Nanobody design against an archaeal DUF86 domain-containing protein

Target sequence: MAKGEKDKMIDADYLKGRIKEVRESIKELNKFVSKPFDMLTPYEKYAIRYQIIILAEALGSLCLHVAIEEFGYEANSYAECFKYMEEKGLLNTKELIKIVRLRNLLVHRYWIIDDLKIYEAIKEDFESVEELLKNIEERYGIR

Starting nanobody, numbered sequentially along the chain: DVQLQASGGGSVQAGGSLRLSCVASQNISTFLAMGWYRQVPGSQRERVALIAYGRIKYAGSVEGRFTISRDNAKNSIYLQMNNLKPEDSAVYYCRAQLSDAYWGQGTQVTVSS

Modelled complex:
């Protein structure tokens, strides 16, 4: 089963795991923002922050894998990778760049976190993310 | 930010061996990828070995001679270089991939005929 590794450089099981993580994170985020912001507990706000980090990490690692294994491109950041993937026609980067910016805020500039602005940013739909996941699933035969 | 410290370079005769080490400033079990790259002055940096995405990959020119390994307890990766050739002479760098990529400073490997 290791035969033909060059034709199967993409690791479908790895991608499947990342796709599952992305969908689970989106599901949790949608659950939190289905409640009005002023009804969220502090623990739910912390959970939103955590899920954004997980979502960005799963999307980034998925895109980095595809970029290097399909195209031989070694991006130096998630944002750079998303822009490259957009050039290849595999995704629309607008929503993905927003997710990475939120992740960077949470990791690097935690002292200026505004949970209301985060809530409002993730209340928008994740259609472009789901479109990416479907494109990847179709491209590599993942269910 | 992640700091990477590469070491273990030196001079050896052709056919000899060296072992490079790269120590990270934080837990490498969370890294998406780590690898070894080398550069000769005036040329682009080339990938020599990579641990990423559930796989290990080698450049064709070193396959069978070099072995990359990881020790999570020591936050380190290694490159065991056997049967060294003069064309393996280069500055060797380690790279770690998280959301951003990080590079160590290089360690010089010189293989004499």
């Amino acid at each position: 089963m290791a035969k033909g590794e060059k034709d199967k450089m993409i690791d479908a099981d790895y991608l499947k795991g990342r796709i599952k993580e992305v969908r689970e994170s989106i599901k949790e985020l949608n659950k939190f923002v289905s409640k009005p912001f002023d009804m969220l507990t502090p623990y739910e706000k912390y959970a939103i922050r955590y899920q954004i980090i997980i979502l960005a990490e799963a999307l980034g690692s998925l895109c980095l894998h595809v970029a290097i294994e399909e195209f031989g491109y070694e991006a130096n950041s998630y944002a750079e990778c998303f822009k490259y993937m957009e050039e290849k026609g595999l995704l629309n980067t607008k929503e993905l760049i927003k997710i990475v910016r939120l992740r960077n805020l949470l990791v690097h500039r935690y002292w200026i976190i505004d949970d209301l602005k985060i809530y409002e940013a993730i209340k928008e739909d994740f259609e472009s993310v789901e479109e990416l996941l479907k494109n990847i699933e179709e491209r590599y035969g993942i269910r | 930010d992640v700091q990477l410290q590469a070491s273990g370079g030196g001079s050896v005769q052709a056919g000899g061996s060296l072992r490079l080490s790269c120590v990270a400033s934080q837990n490498i079990s969370t890294f998406l990828a780590m690898g070894w790259y080398r550069q000769v002055p005036g040329s682009q940096r080339e990938r020599v070995a990579l641990i990423a995405y559930g796989r290990i990959k080698y450049a064709g020119s070193v396959e069978g001679r070099f072995t990359i390994s990881r020790d999570n307890a020591k936050n380190s990766i290694y490159l065991q270089m056997n049967n060294l050739k003069p064309e393996d002479s280069a500055v060797y760098y380690c790279r770690a991939q998280l959301s951003d990529a990080y590079w160590g400073q290089g360690t010089q490997v010189t293989v004499s005929s």

All structures and binding effects described here were computed, and none is an experimental finding.

Variant 1. Following R55V in CDR2 and A101Y in CDR3, the target was predicted to be bound worse than by the starting design, which remained the template. The binder's Arg55 had hydrogen-bonded to the backbone of target Lys8 and lain against Met9, while its Ala101 had paired backbones with target Asn76. Valine cannot make that side-chain hydrogen bond, and tyrosine may have crowded the pairing, but no reliable pose emerged to test either idea.

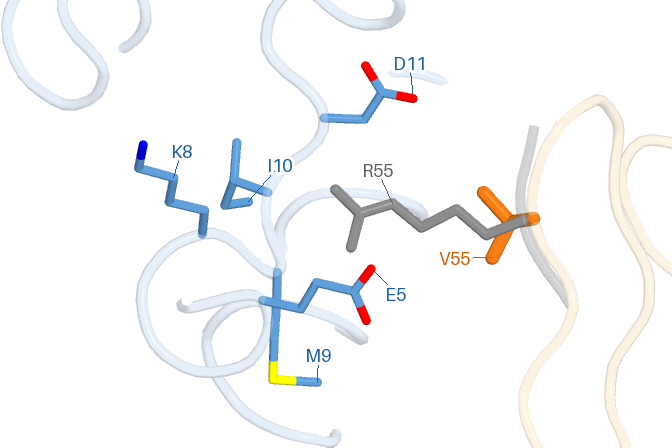
R55V laid onto the earlier pose near target Lys8 and Met9, with the old side chain gray, the new one orange and target residues blue. Each close-up shows one of several predicted models, with close polar atoms joined by dashes; the text follows the consensus of the predictions, so the two can differ.

Variant 2. Judged against the template, the CDR3 variant with Q97Y and S99A had a looser predicted hold on the target and was dropped. The binder's Gln97 had rested on target Leu64. Its Ser99 had paired backbones with target Tyr78 and hydrogen-bonded to Arg103. The new complex could not be modelled with confidence, leaving the added ring and the lost hydroxyl both under suspicion.

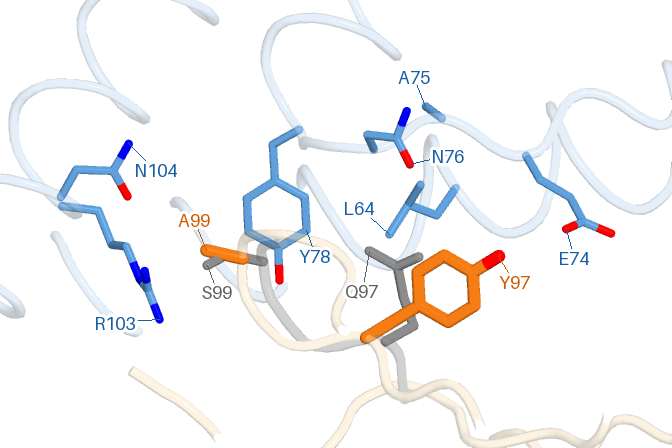
Q97Y and S99A near target Leu64, Tyr78 and Arg103.

Variant 3. With Y53F and R55K in CDR2, the modelled complex seemed far more tightly bound, and this became the template. The binder's Phe53 kept the tyrosine's contacts with target Tyr14, His65 and Ile68 and added Leu64, so a ring without a hydroxyl plausibly suited this largely nonpolar helical patch. Lys55 hydrogen-bonded to the backbone of target Met9 instead of Lys8. In CDR3, the binder's Arg95 gained a salt bridge to target Glu74 and a hydrogen bond to Asn76. Neither mutation could be credited separately.

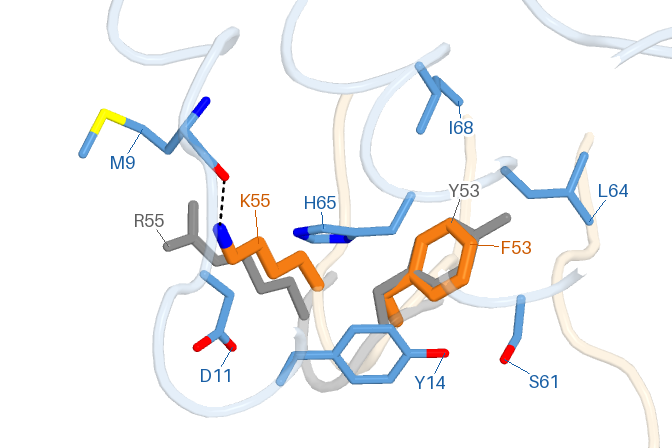
Y53F and R55K near target Met9, Tyr14, Leu64, His65 and Ile68.

Variant 4. As a whole, the variant with Q97M and S99M was predicted to bind about as tightly as the template, which was kept. The binder's Met97 reached beyond target Leu64 to Asn76, Ser77 and Tyr78. Its Met99 kept the backbone pairing with target Tyr78 and lay against Glu57 and Arg103, giving up the serine's hydrogen bond. The broader contact brought no net benefit, perhaps because much of it set nonpolar side chains against polar ones.

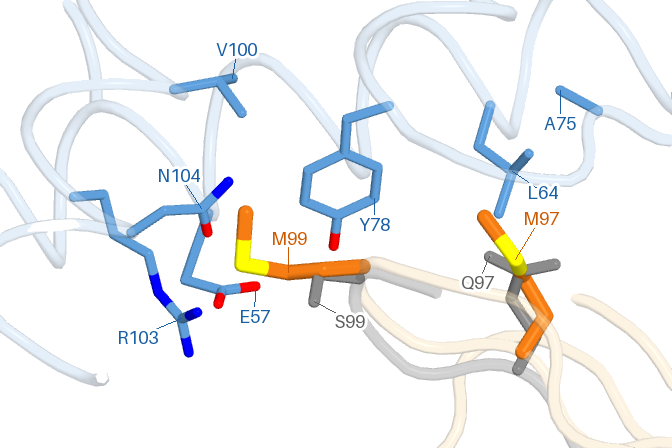
Q97M and S99M near target Glu57, Leu64, Tyr78 and Arg103.

Variant 5. Relative to the template, L98P and A101F in CDR3 seemed to strongly disfavor complex formation in the model, and both were discarded. The binder's Leu98 had only grazed target Leu64 and Tyr78, but it lay beside the stretch that paired backbones with the target. Proline may have distorted that stretch, or Phe101 may have been too bulky against target Asn76. No dependable pose was available to decide.

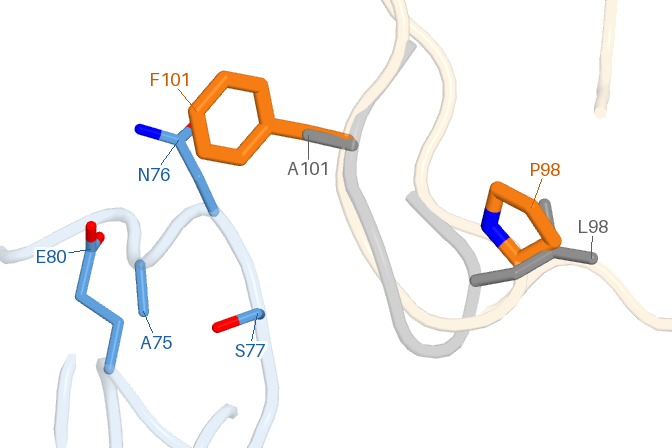
L98P and A101F laid onto the earlier pose near target Ala75, Asn76 and Ser77.

Variant 6. S99A was assessed alone; the binder was predicted to outperform the template and replaced it. Its Ala99 kept both the backbone pairing and the packing with target Tyr78, while the hydrogen bond to Arg103 disappeared and so was evidently dispensable. The binder's Lys57 also came to rest on target Met9. A methyl group may simply have fitted better beside the aromatic ring. In hindsight, Q97Y was the likelier problem in variant 2, although the template had since changed.

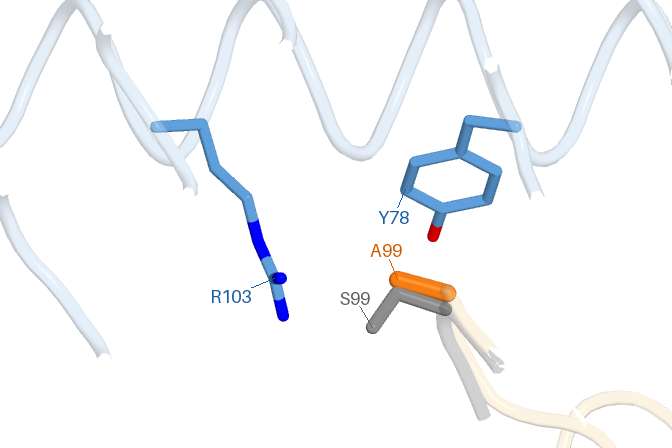
S99A beside target Tyr78 and Arg103.

Variant 7. Following F53Y in CDR2 and R95S in CDR3, the target was expected to be bound far worse than by the template, which stayed in place. The binder's Arg95 had gripped a target loop through a salt bridge to Glu74 and hydrogen bonds to Asn76 and the Ala75 backbone. Serine has neither the charge nor the reach to replace it. The hydroxyl also returned to the binder's ring at 53, and without a trustworthy pose the two effects could not be separated.

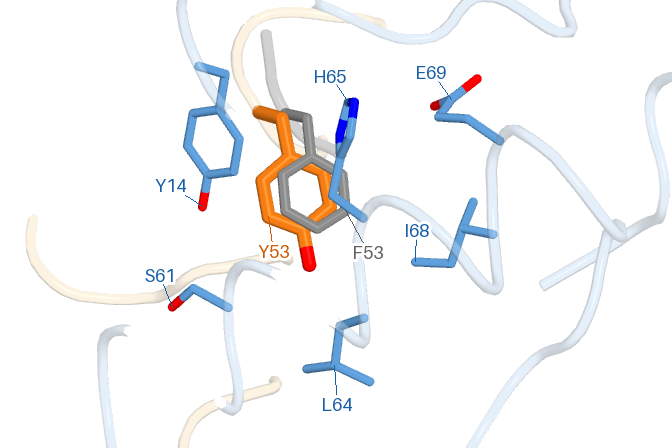
F53Y near target Tyr14, Leu64, His65 and Ile68.

Variant 8. Against the template, the variant with K57H in CDR2 and A99M in CDR3 had a looser computed hold and was set aside. The binder's His57 still touched target Met9, but offered Glu69 only a hydrogen bond where lysine had made a salt bridge. Its Met99 kept the pairing with target Tyr78 and extended to Val100, Arg103 and Asn104. Either the lost charge or the extra bulk could have been responsible.

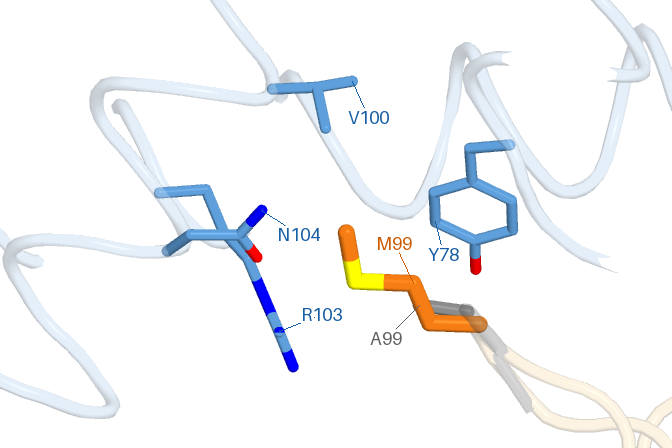
A99M near target Tyr78, Val100, Arg103 and Asn104.

Variant 9. With A99V, the predicted complex seemed much more loosely bound, so alanine was retained. The binder's Val99 still paired with target Tyr78 and additionally touched Arg103. Elsewhere, the binder's Lys55 gained a salt bridge to target Glu69, and its Lys57 left Met9. These contacts did not explain so large a loss, though branching next to the paired backbone may have strained the fit.

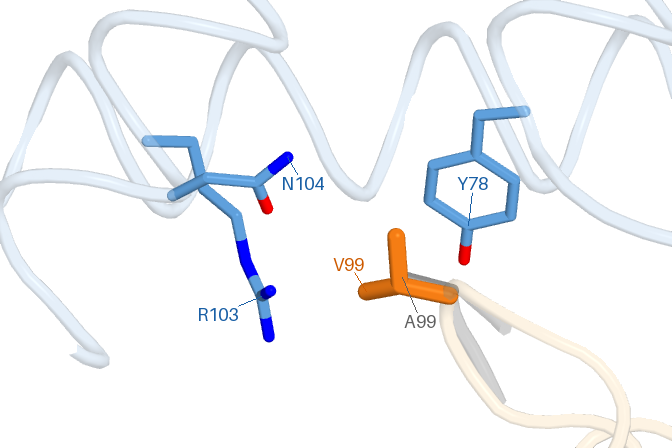
A99V near target Tyr78, Arg103 and Asn104.

Variant 10. Taken together, F53N in CDR2 and D100N in CDR3 were predicted to make binding far less tight, and the template was unchanged. The binder's Asn53 hydrogen-bonded to target His65 but lost the ring's contacts with Tyr14, Leu64 and Ile68. Binder position 100 merely brushed target Asn76 and Ser77 both before and after. Lost nonpolar packing was therefore the likelier cause, although it was not isolated.

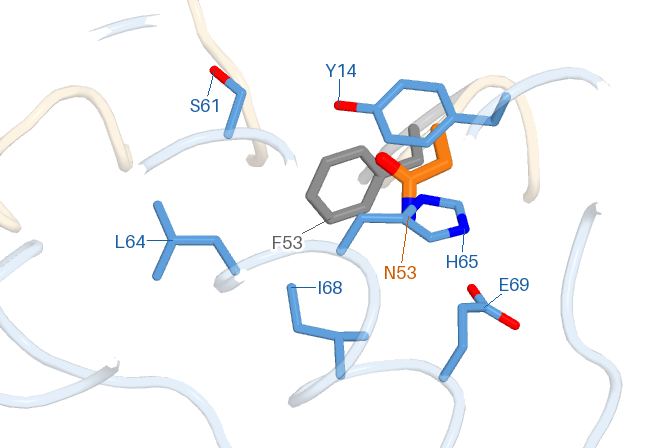
F53N near target Tyr14, Leu64, His65 and Ile68.

Variant 11. Relative to the template, L32E in CDR1 and L50D in CDR2 were computed to strongly disfavor the complex and were not kept. The binder's Leu32 had lain against target Ser61 and Tyr78, and its Leu50 just within reach of Ile68 and Glu74. No convincing pose was found. Carboxylates are costly to bury, and the target's acidic Glu57 and Glu74 may also have repelled them.

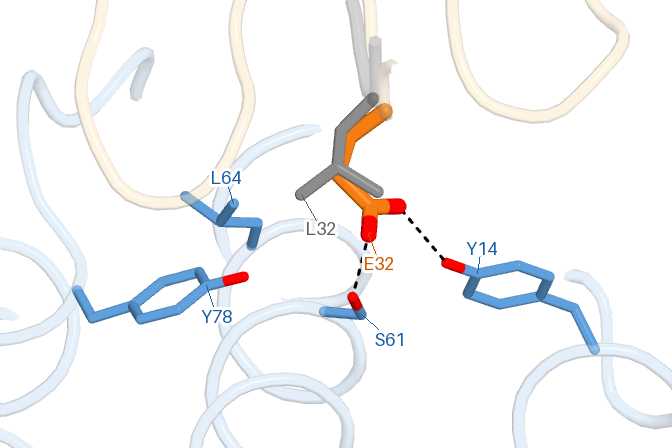
L32E near target Ser61, Leu64 and Tyr78.

Variant 12. F53L was assessed alone; the binder was predicted to underperform the template by a wide margin, so phenylalanine stayed. The ring had spanned target Tyr14, Leu64, His65 and Ile68, whereas the leucine variant could not be placed reliably. Hydrophobicity alone seemed insufficient, suggesting that this patch needed a broad, flat side chain.

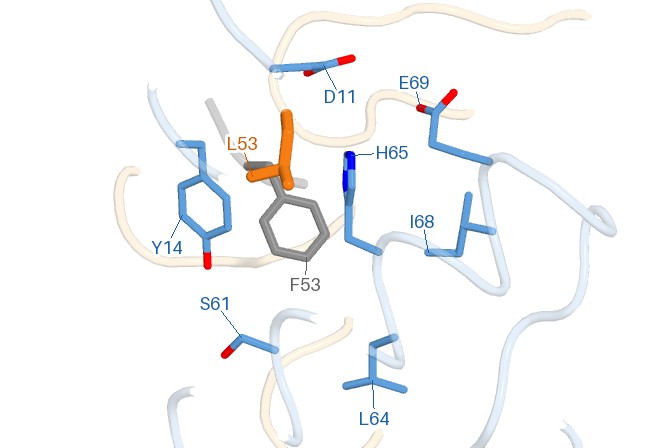
F53L near target Tyr14, Leu64, His65 and Ile68.

Variant 13. Following L32Y in CDR1 and K55R in CDR2, the target was predicted to be bound better, and this variant became the template. The binder's Tyr32 kept the leucine's packing on target Ser61 and Tyr78, added Leu64, and hydrogen-bonded to Glu57 and Tyr78. A ring with a polar tip appeared well matched to this mixed surface. The restored Arg55 kept the lysine's contact with target Met9 and added a hydrogen bond to its backbone, while the binder's Leu50 settled on target Ile68. The gain belonged to the pair, as neither mutation was tested alone.

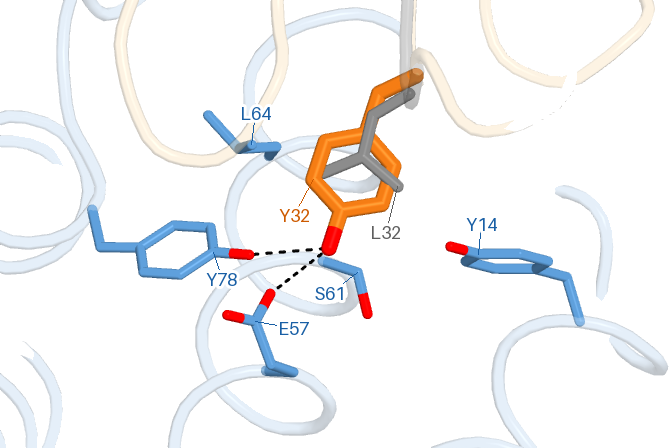
L32Y near target Glu57, Ser61, Leu64 and Tyr78.

Variant 14. Judged against the new template, the variant with Y32W and A99Y had a far looser predicted hold and was dropped. Tryptophan removed the binder hydroxyl that had reached target Glu57, and tyrosine put a large ring where alanine had sufficed. Both binder positions had adjoined target Tyr78, so crowding was plausible, but the pose was too uncertain to confirm it.

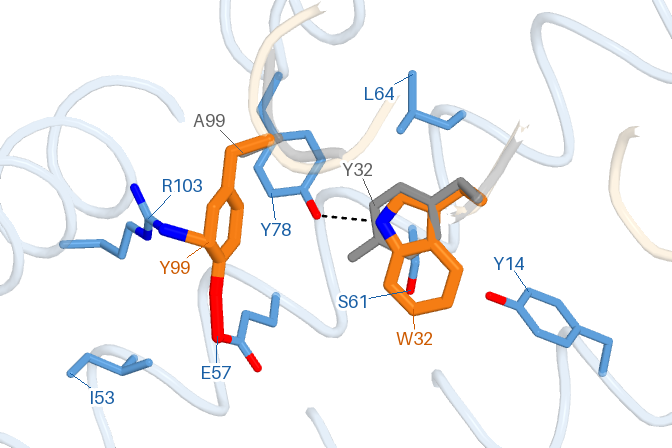
Y32W and A99Y near target Glu57, Ser61, Tyr78 and Arg103.

Variant 15. With A52G and F53Y in CDR2, the modelled complex seemed far more loosely bound, and the template stood. The binder's Gly52 lost the alanine's faint contact with target Glu69. Its Tyr53 kept target Leu64 and Ile68 but lost Tyr14 and His65. Binder residues Leu50 and Arg55 also stopped packing on the target. The hydroxyl, the glycine's flexibility or both may have unsettled the loop.

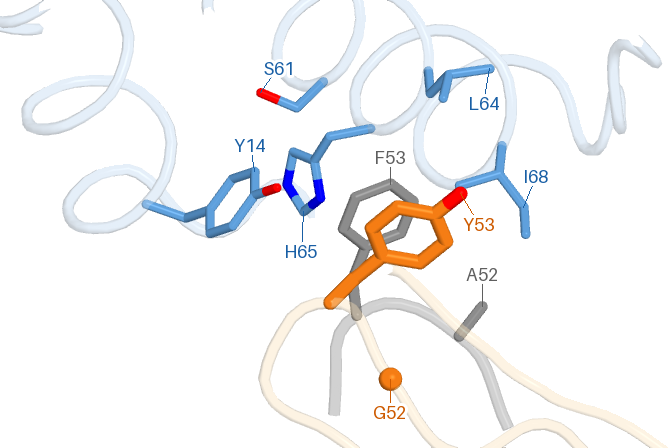
A52G and F53Y near target Tyr14, Leu64, His65 and Ile68.

Variant 13 was the best overall, with a confidently modelled interface and far better predicted binding than the start. It differed from the starting design by L32Y, Y53F and S99A.

Final sequence: DVQLQASGGGSVQAGGSLRLSCVASQNISTFYAMGWYRQVPGSQRERVALIAFGRIKYAGSVEGRFTISRDNAKNSIYLQMNNLKPEDSAVYYCRAQLADAYWGQGTQVTVSS

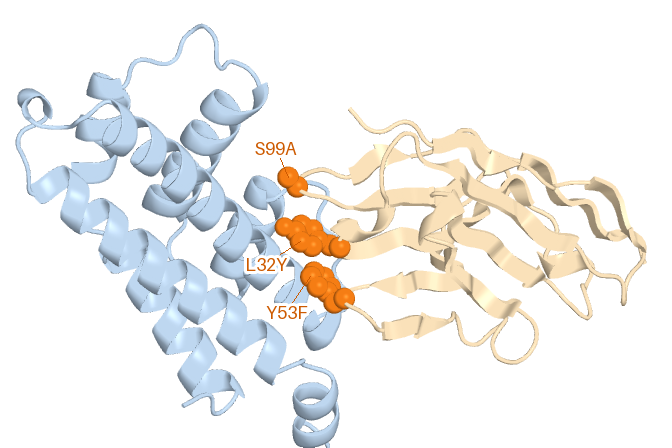
The final complex, with the target pale blue, the binder pale orange and side chains that differ from the start as orange spheres.

The predictions favored two aromatic residues on the target's helices: binder Phe53 across Tyr14, Leu64, His65 and Ile68, and binder Tyr32 with its hydroxyl reaching Glu57. They favored positive binder side chains opposite the target's acids, with Lys57 facing Glu69 and Arg95 facing Glu74. Framework residues Tyr37 and Arg47 also held target Glu74, but were never varied. Binder position 55 did well with arginine or lysine near the backbone of target Met9. In CDR3, alanines at 99 and 101 supported backbone pairing with target Tyr78 and Asn76.

The clearest mutations to avoid, each predicted to be very costly alone, were leucine at binder position 53 and valine at 99. Paired mutations gave less certain warnings against polar groups at 53, acids at 32 and 50, large rings at 97, 99 and 101, proline at 98, and loss of charge at 55, 57 or 95. Extra contacts did not by themselves improve predicted binding.